Designing an antibody Fv against a DUF424 protein

The target is the DUF424 domain-containing protein from Thermoprotei archaeon: MKNMCYVKVHEVRGEVVVSICDADLLGKKFKQGNIVIDFSSSFFGGKLMEIDQALALLEAATIASLFGENVINRAIEKGLLSKDAPIKVAGIPHVQLIR

The starting Fv, numbered sequentially along each chain, is: VH: QVQLVQSGAEVKKPGSSVKVSCKASGGTFSALVTSWVRQAPGQGLEWMGWIFPLFGITNYAQKFQGRVIITADESSNTAYMELNSLKSEDTAVYYCAKEKIIRLKGGLPLPIPAFGIWGQGTMVTVSS VL: DIVLTQTPLSLPVSLGDQASISCRSSQSLLHSNGNTYLHWYLQKPGQSPKLLIYKVSNRDSGVPDRFSGSGSGTDFTLKISRVEAEDLGVYFCSQVDELGTYTFGAGTKLELK

Predicted structure:
């Protein structure tokens, strides 16, 4: 489901962190070089929703972590990120936002 | 006014280990990468590795792979660097550093992979 | 790992001189996202390094406009238009690759003649 993502809200030392990852990443591990990322349900599992709904939540977040081609490309299309903002973590597109 | 405060100087014997701490005051700890960089007396800067605490991800320079362990304690905003099997050539000042946050045109602030804030350094001397 | 070669290793100057420091990489530093993560740091005697220039040409907050950075691909330059006493110290370039691995140049010591 290319228009779907998982959204999880975390509280970390009084900060509200919103993680958003492409739906097809959940439950998978990726490795590149020495870097491993695990899209585990315990950290990334949350509400399944349409990407546009998830991106609307960014207005309330103090920290947002975006993973995946579909989430990030849509955020760029909506003018929330510039094209040069994403990096890759174990080959997966990623942006960290810190309001 | 984010500051990085490191633990004090240490004198160690060859074959032992050292664990240096780096406490962040203010700002976001878990959502930013913390790097460790060392400098032997009269020498240049040498990157050792980094940790991304929020995701539990580490990356180590190949030279230190197998000897360095970088960890973080989110409850205390503290990163740690442990270097094992110390040799005299490990005598150096050890720095922690955090990513710089910038604002791109029309976007929200984000970190870039540059060392914007540095700790004061921790001298580790390895001698018999 | 990407090697950064700085020249010169020592740069004697008089105050008021222009200074130019080169950093050359063993391969292109153009990142797949279009950025070039080539940075410059100054380490004054007895101090921690401080960021001067990030992403080739952007001055960090509080860095005087007499510092400028330029370059692309594999060739980069830091220039100081009029050296002041506070500019003395060791200058390092650095980069990060697509895998998140950092390297530094060996440093250029800016010192009085």
């Amino acid at each position: 489901m290319k228009n779907m993502c998982y959204v999880k809200v975390h509280e970390v030392r009084g900060e509200v962190v919103v993680s958003i990852c492409d739906a097809d990443l959940l439950g998978k591990k990726f490795k590149q070089g020495n870097i491993v990322i695990d899209f585990s349900s315990s950290f990334f599992g949350g509400k399944l929703m349409e990407i546009d709904q998830a991106l609307a939540l960014l207005e309330a977040a103090t920290i947002a972590s975006l993973f995946g081609e579909n989430v990030i490309n849509r955020a760029i299309e909506k003018g929330l990120l510039s094209k040069d903002a994403p990096i890759k973590v174990a080959g997966i597109p990623h942006v960290q936002l810190i309001r | 006014q984010v500051q990085l405060v490191q633990s004090g100087a240490e004198v160690k014997k060859p074959g032992s280990s050292v664990k240096v701490s780096c406490k962040a005051s203010g700002g976001t700890f878990s959502a930013l990468v913390t790097s460790w960089v060392r400098q032997a007396p009269g020498q240049g800067l040498e990157w050792m590795g980094w940790i991304f605490p929020l995701f539990g991800i580490t990356n180590y320079a190949q030279k230190f792979q197998g000897r360095v362990i970088i960890t973080a304690d989110e409850s205390s905003n503290t990163a740690y660097m442990e270097l094992n099997s110390l040799k005299s050539e490990d005598t150096a000042v050890y720095y922690c550093a955090k990513e710089k946050i910038i604002r791109l045109k029309g976007g929200l602030p984000l970190p870039i992979p540059a060392f914007g804030i540095w700790g004061q350094g921790t001298m580790v001397t390895v001698s018999s | 790992d990407i090697v950064l070669t700085q020249t010169p290793l020592s740069l004697p100057v008089s105050l008021g001189d222009q200074a130019s420091i080169s950093c050359r990489s063993s391969q292109s530093l153009l990142h797949s996202n279009g950025n070039t993560y080539l940075h410059w740091y100054l380490q004054k005697p007895g101090q921690s390094p401080k960021l001067l220039i990030y992403k080739v040409s952007n001055r960090d907050s509080g860095v005087p406009d007499r510092f400028s950075g330029s370059g692309s691909g594999t060739d980069f330059t830091l220039k100081i238009s009029r050296v002041e006493a506070e500019d003395l110290g060791v200058y390092f370039c650095s980069q990060v690759d697509e895998l998140g691995t950092y390297t530094f140049g060996a440093g250029t010591k800016l010192e009085l003649k």

All structures and binding effects here come from computation, not measurement.

Q: How does heavy-chain F52L+L104N+L108F compare with the starting design?

A: It is expected to be a stronger binder and becomes the baseline. Heavy-chain F108 keeps leucine's contacts with target L97 and R99 and also reaches L58. Heavy-chain L52 only grazes target Q96, where phenylalanine rested, and heavy-chain N104 gives up target A85. The larger ring at heavy-chain 108 plausibly fills a hydrophobic patch better, though no substitution is isolated.

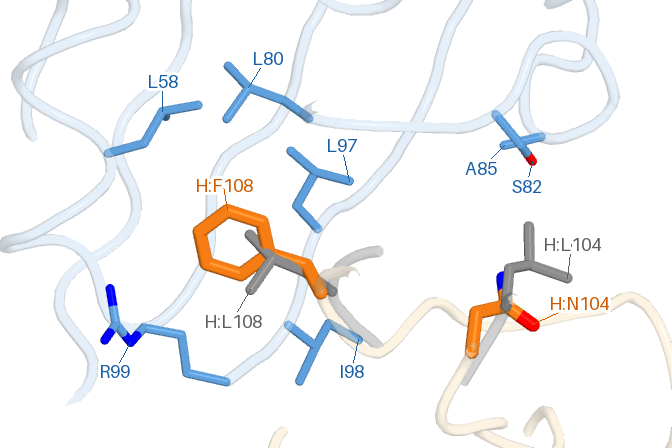
Heavy-chain L108F and L104N, old side chains gray and new ones orange, with target L58, A85, L97 and R99 in blue. The close-ups each come from a single predicted structure, whose polar contacts are dashed; the discussion ignores those that don't recur across predictions.

Q: What does heavy-chain F55L+I57S+F108L do?

A: The model finds it much less likely to bind and cannot place it reliably. In the baseline, heavy-chain F55 nestles among target F43, F44, S65 and F67, while heavy-chain I57 meets target I37. Shrinking both, along with heavy-chain F108, probably removes too much nonpolar surface.

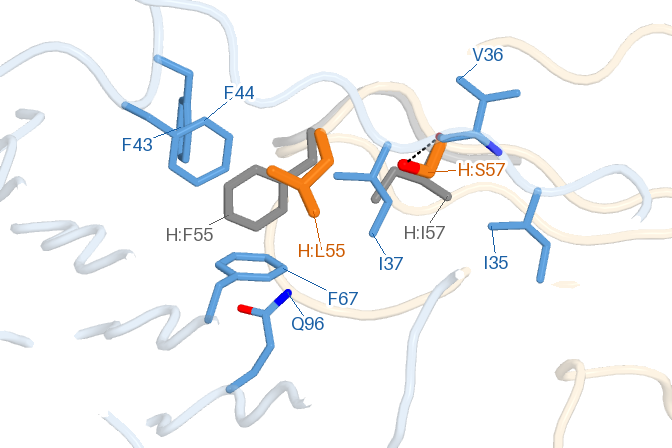
Heavy-chain F55L and I57S with target I37, F43, F44 and F67.

Q: How does heavy-chain L54I + light-chain N33T+Y37R fare?

A: A far weaker binder is expected, with no dependable pose. In the baseline, heavy-chain L54 lies against target H10, V17 and F43. Light-chain N33 hydrogen-bonds to the backbone of target D84 and P86, with light-chain Y37 nearby. The shorter threonine may miss those bonds, but any of the substitutions could be responsible.

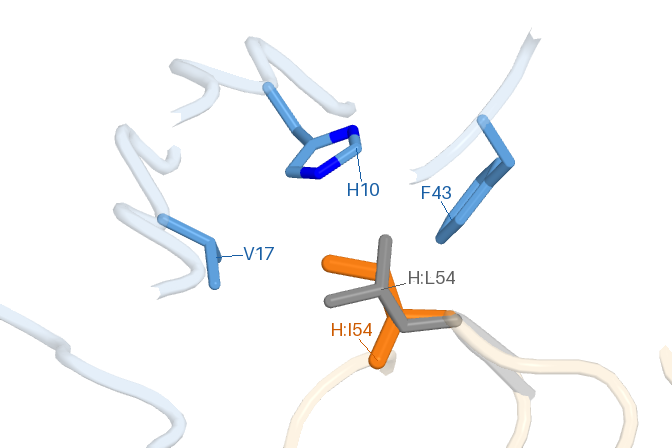
Heavy-chain L54I with target H10, V17 and F43.

Q: What about heavy-chain L54I+F108L + light-chain Y37D?

A: By the model, this candidate is much less likely to bind. Heavy-chain I54 retains only target V17, and heavy-chain L108 loses target R99 while gaining a backbone bond to L80. Light-chain D37 makes no lasting contact, and light-chain N33 and N35 lose their bonds to the backbone of target D84. A carboxylate near that acidic residue may unsettle the loop.

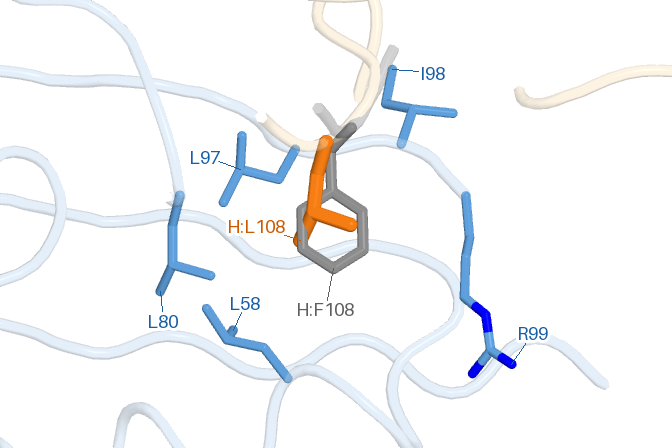
Heavy-chain F108L with target L58, L80, L97 and R99.

Q: What follows from heavy-chain G27E+F29Y+L110E?

A: It is expected to be a much weaker binder. Heavy-chain E27 has no stable partner, and heavy-chain Y29 leaves target E15 for I63, I98 and R99, while heavy-chain T28 loses target I63. Heavy-chain E110 keeps target A85 and adds L81 and hydrogen bonds to S82. These gains do not explain the decline, though partly burying a charge could be costly.

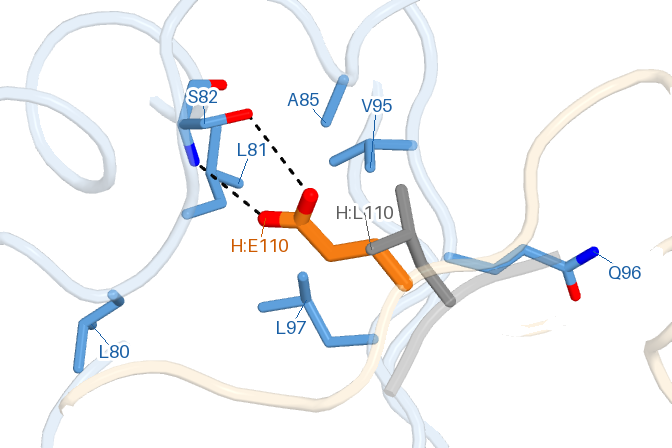
Heavy-chain L110E with target L81, S82 and A85.

Q: How does light-chain N33Y+Y37D+L99I compare with the baseline?

A: Binding is far less likely, by the model, and the pose is uncertain. Light-chain N33 loses the amide that bonded to the target backbone, light-chain Y37 becomes an acid near target D84, and light-chain L99, which rested on target Q32, changes shape. Disturbing the loop beside target D84 is a plausible cause.

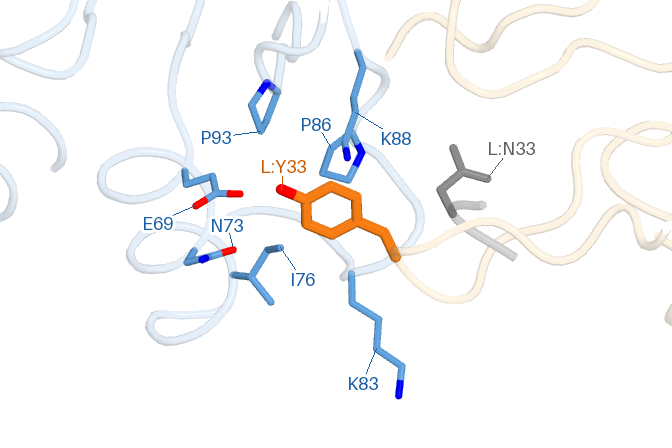
Light-chain N33Y with target K83, P86 and K88.

Q: What does heavy-chain L110Y do alone?

A: The candidate is more likely to bind, by the model, and becomes the baseline. Tyrosine keeps leucine's contact with target A85 and extends to S82, and heavy-chain F108 gains a backbone bond to target L80. A broad ring with a polar tip seems to suit this partly polar loop, even though light-chain N33 and N35 lose some contact with target D84.

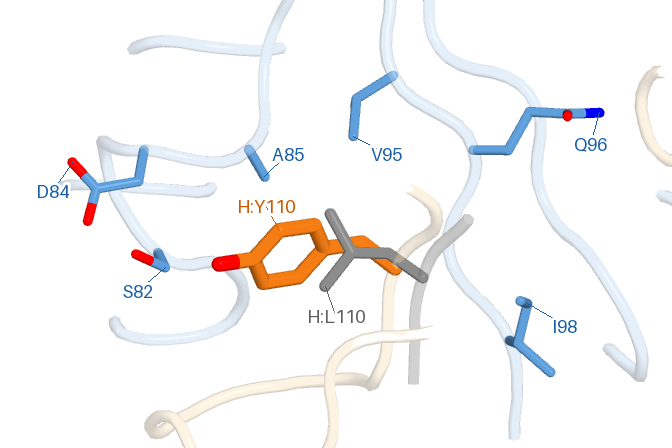
Heavy-chain L110Y with target S82, D84 and A85.

Q: What is the effect of heavy-chain W50V+I57A+Y110L?

A: A much weaker binder is expected, and no reliable complex emerges. Heavy-chain W50 and I57 cover target I35 and I37 in the baseline, and smaller side chains probably leave that hydrophobic strand exposed. The candidate also undoes the favorable tyrosine substitution.

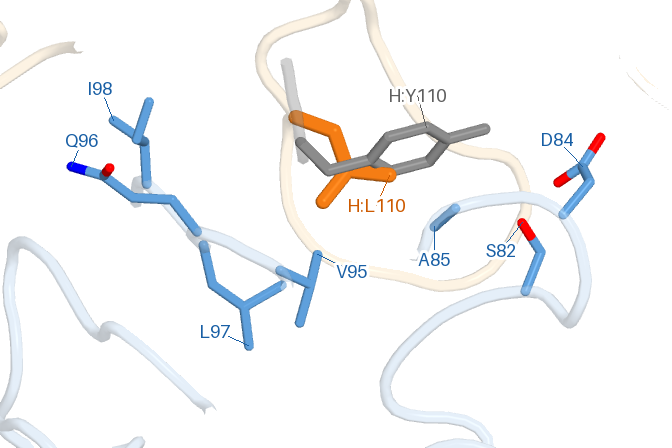
Heavy-chain Y110L with target S82, D84 and A85.

Q: And heavy-chain L32Y+I57Y+G107Q?

A: The model rates it far less likely to bind and leaves its placement unresolved. In the baseline, heavy-chain L32 fits against target I63, Q96 and I98, heavy-chain I57 meets target I37, and heavy-chain G107 skims target G79 to L81. All three grow, so crowding is a possible explanation.

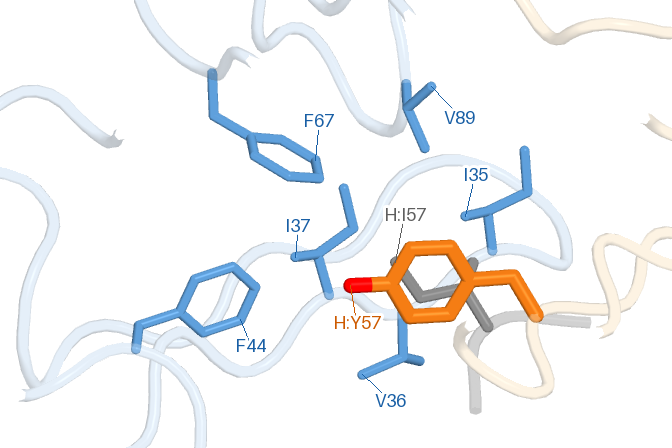
Heavy-chain I57Y with target I35, I37, F44 and F67.

Q: How does heavy-chain K105P fare?

A: It is expected to be a weaker binder. Lysine forms a salt bridge with target D84, whereas proline finds no steady partner. Heavy-chain I57 and I101 also lose target I37 and I98, so the cost may reflect both the missing charge pair and a shifted fit.

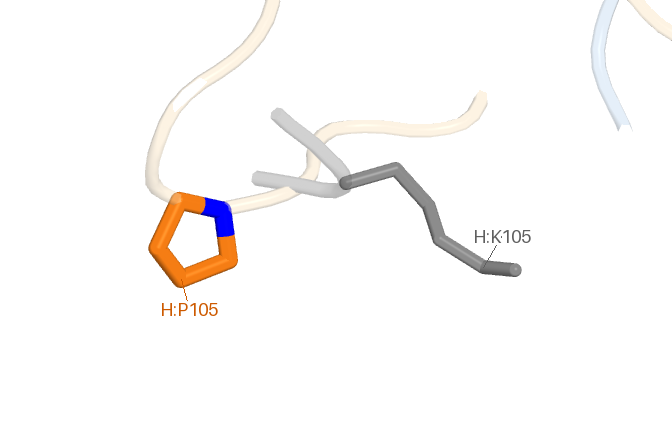
Heavy-chain K105P, with the old binder laid onto the new pose and no target residue close enough to draw.

Q: What comes of heavy-chain F108W + light-chain Y37V+E98T?

A: This candidate is much less likely to bind, by the model. Heavy-chain W108 spreads onto target A61, T62, I63 and I98, but heavy-chain I101 loses target I98. Light-chain V37 falls out of contact, and light-chain N33 and N35 lose their bonds to the target backbone. Light-chain 98 stays peripheral. Disruption of the light-chain loop may outweigh anything tryptophan adds.

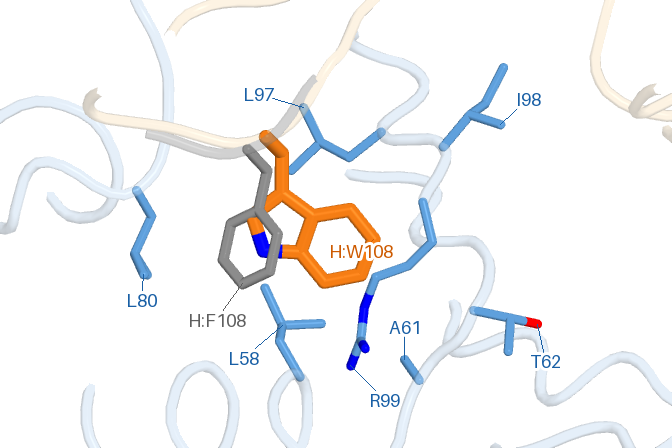
Heavy-chain F108W with target L58, A61, T62, L97 and I98.

Q: What does light-chain Y37G do alone?

A: It is expected to give a far weaker binder. The tyrosine only brushes target D84, P86 and I87, yet without it light-chain N33 and N35 lose their bonds to the backbone of target P86 and D84, and heavy-chain I57 loses target I37. The ring probably braces its loop, which fits the poor showing of every earlier candidate that replaces it.

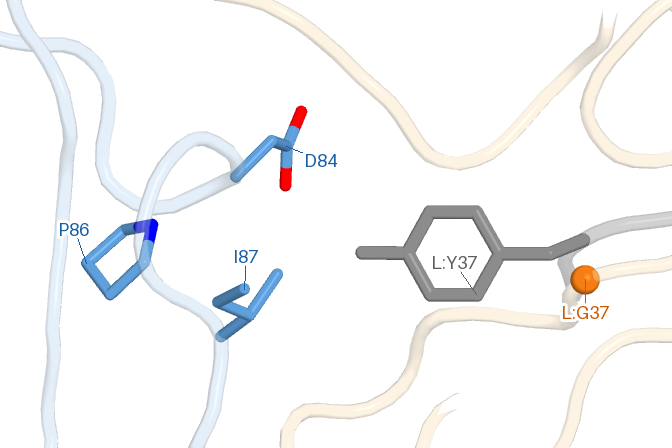
Light-chain Y37G with target D84, P86 and I87.

Q: Where does heavy-chain T58S+N59F+F108Y land?

A: By the model, it is far less likely to bind. Heavy-chain 58 and 59 both lose touch with target I35, and heavy-chain I57 leaves target I37. Heavy-chain Y108 keeps most of phenylalanine's partners but loses target R99. Either the loosened hold on the strand or the added hydroxyl could be to blame.

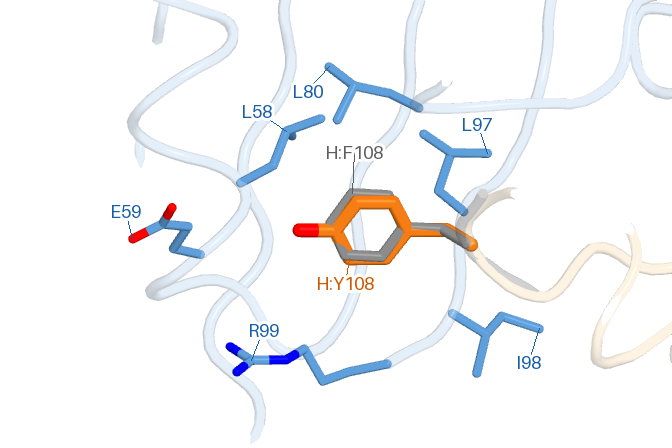
Heavy-chain F108Y with target L58, L80, L97 and R99.

Q: What happens with heavy-chain G106D?

A: A weaker binder is expected. Glycine lightly touches target L81 and S82, while aspartate makes no lasting contact. The contacts explain little here, but the loop may benefit from glycine's flexibility.

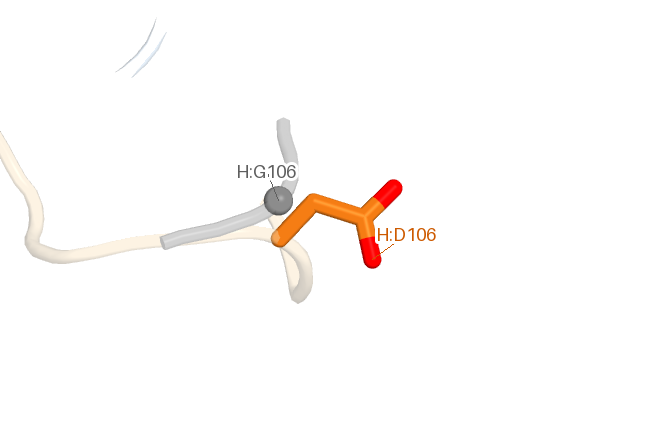
Heavy-chain G106D, with no target residue close enough to draw.

Q: How about heavy-chain I57E+G107N + light-chain N35D?

A: The model makes binding much less likely. Heavy-chain N107 gains a bond to the backbone of target G79 and rests on L81. However, heavy-chain E57 abandons target I37, and heavy-chain W50 and N59 lose target I35. Light-chain D35 replaces a hydrogen bond with a negative charge beside target D84. Both acids look poorly matched, one facing a hydrophobic strand and the other a like charge.

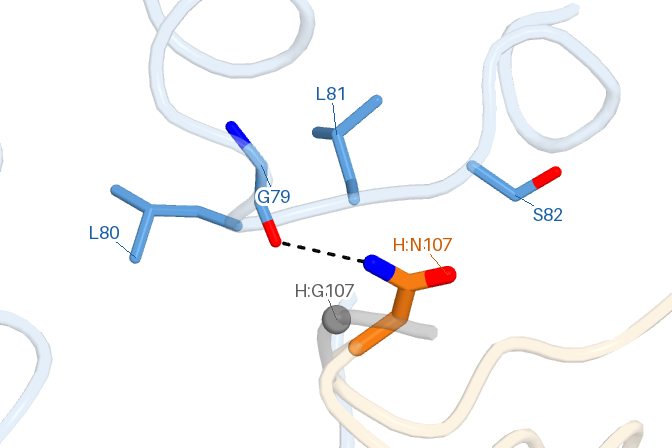
Heavy-chain G107N with target G79, L80, L81 and S82.

Q: What does heavy-chain T58L+K105P+P109W do?

A: It is expected to be a stronger binder and becomes the baseline. Heavy-chain L58 remains marginal beside target N34 and I35, heavy-chain P105 gives up the salt bridge to target D84, and heavy-chain W109 preserves the backbone bond to target I98. Heavy-chain N104 now bonds to the backbone of target L80 in place of heavy-chain F108. Elsewhere, heavy-chain E74 pairs with target R13 and heavy-chain T28 reaches target I98, though heavy-chain I57 loses target I37.

Since heavy-chain K105P alone is unfavorable, its context appears to matter. Moving the proline along the loop may reshape it, but no single substitution can take the credit.

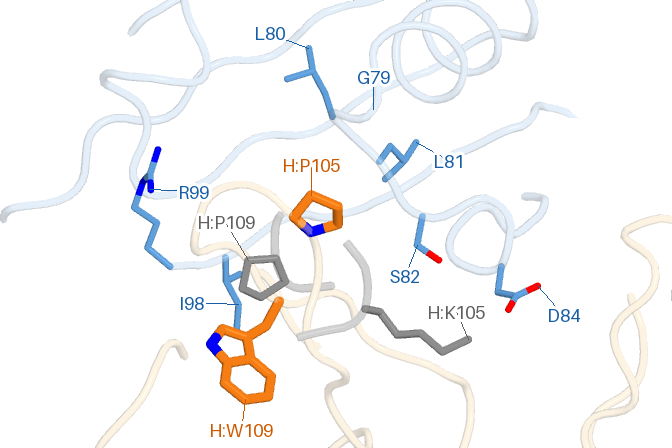
Heavy-chain P109W and K105P with target L80, D84, I98 and R99.

Q: How does heavy-chain N104L+G106W + light-chain K55L fare?

A: It is less likely to bind, by the model. Heavy-chain L104 still meets target L81 but loses L97 and asparagine's bonds to the backbone of L80 and S82. Heavy-chain W106 gains target L58 and L80 while losing glycine's backbone bond to target R99. Light-chain 55 stays at the fringe of target D84. The new contacts apparently fail to repay the lost hydrogen bonds and flexibility.

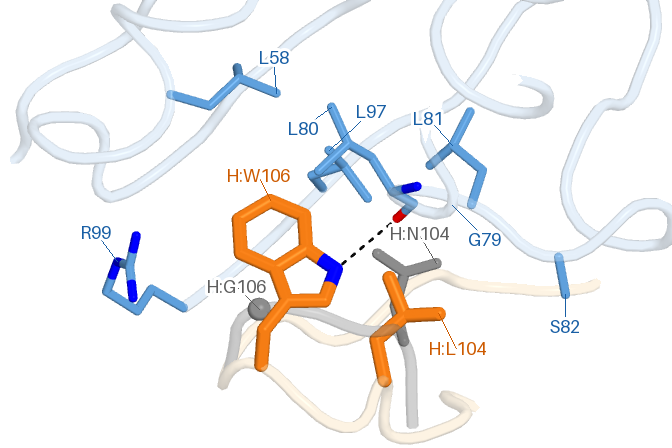
Heavy-chain N104L and G106W with target L58, L80, L81, S82 and R99.

The best design overall carries heavy-chain F52L+T58L+L104N+K105P+L108F+P109W+L110Y with an unchanged light chain, and is expected to be a much stronger binder than the start. Its modelled interface is confident, and its sequence is: VH: QVQLVQSGAEVKKPGSSVKVSCKASGGTFSALVTSWVRQAPGQGLEWMGWILPLFGILNYAQKFQGRVIITADESSNTAYMELNSLKSEDTAVYYCAKEKIIRNPGGFWYPIPAFGIWGQGTMVTVSS VL: DIVLTQTPLSLPVSLGDQASISCRSSQSLLHSNGNTYLHWYLQKPGQSPKLLIYKVSNRDSGVPDRFSGSGSGTDFTLKISRVEAEDLGVYFCSQVDELGTYTFGAGTKLELK

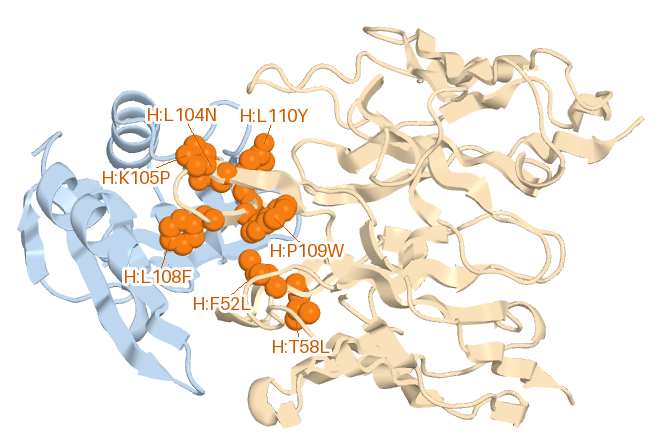
The whole final complex, with the target pale blue, the binder pale orange and side chains that differ from the start as orange spheres.

The predictions favor hydrophobic cover for the target's nonpolar patches: heavy-chain F55 against target F43, F44 and F67, heavy-chain W50 on target I35, and heavy-chain F108 among target L58, A61 and L97. Heavy-chain T28, A31, L32 and I101 cover target I63 and I98, and the backbone of heavy-chain 109 pairs with that of target I98.

Along target L80 to P86, they favor side chains with neutral polar groups. Tyrosine at heavy-chain 110 is the one gain shown in isolation, while the amides of heavy-chain N104 and light-chain N33 bond to the target backbone. Light-chain Y37 and heavy-chain G106 are worth keeping, probably for loop shape.

The predictions disfavor candidates that shrink the hydrophobic anchors or put acids near target D84 or I37, although that evidence comes from combined substitutions. They also give little reason to add bulk where it costs the existing hydrogen bonds without restoring the fit.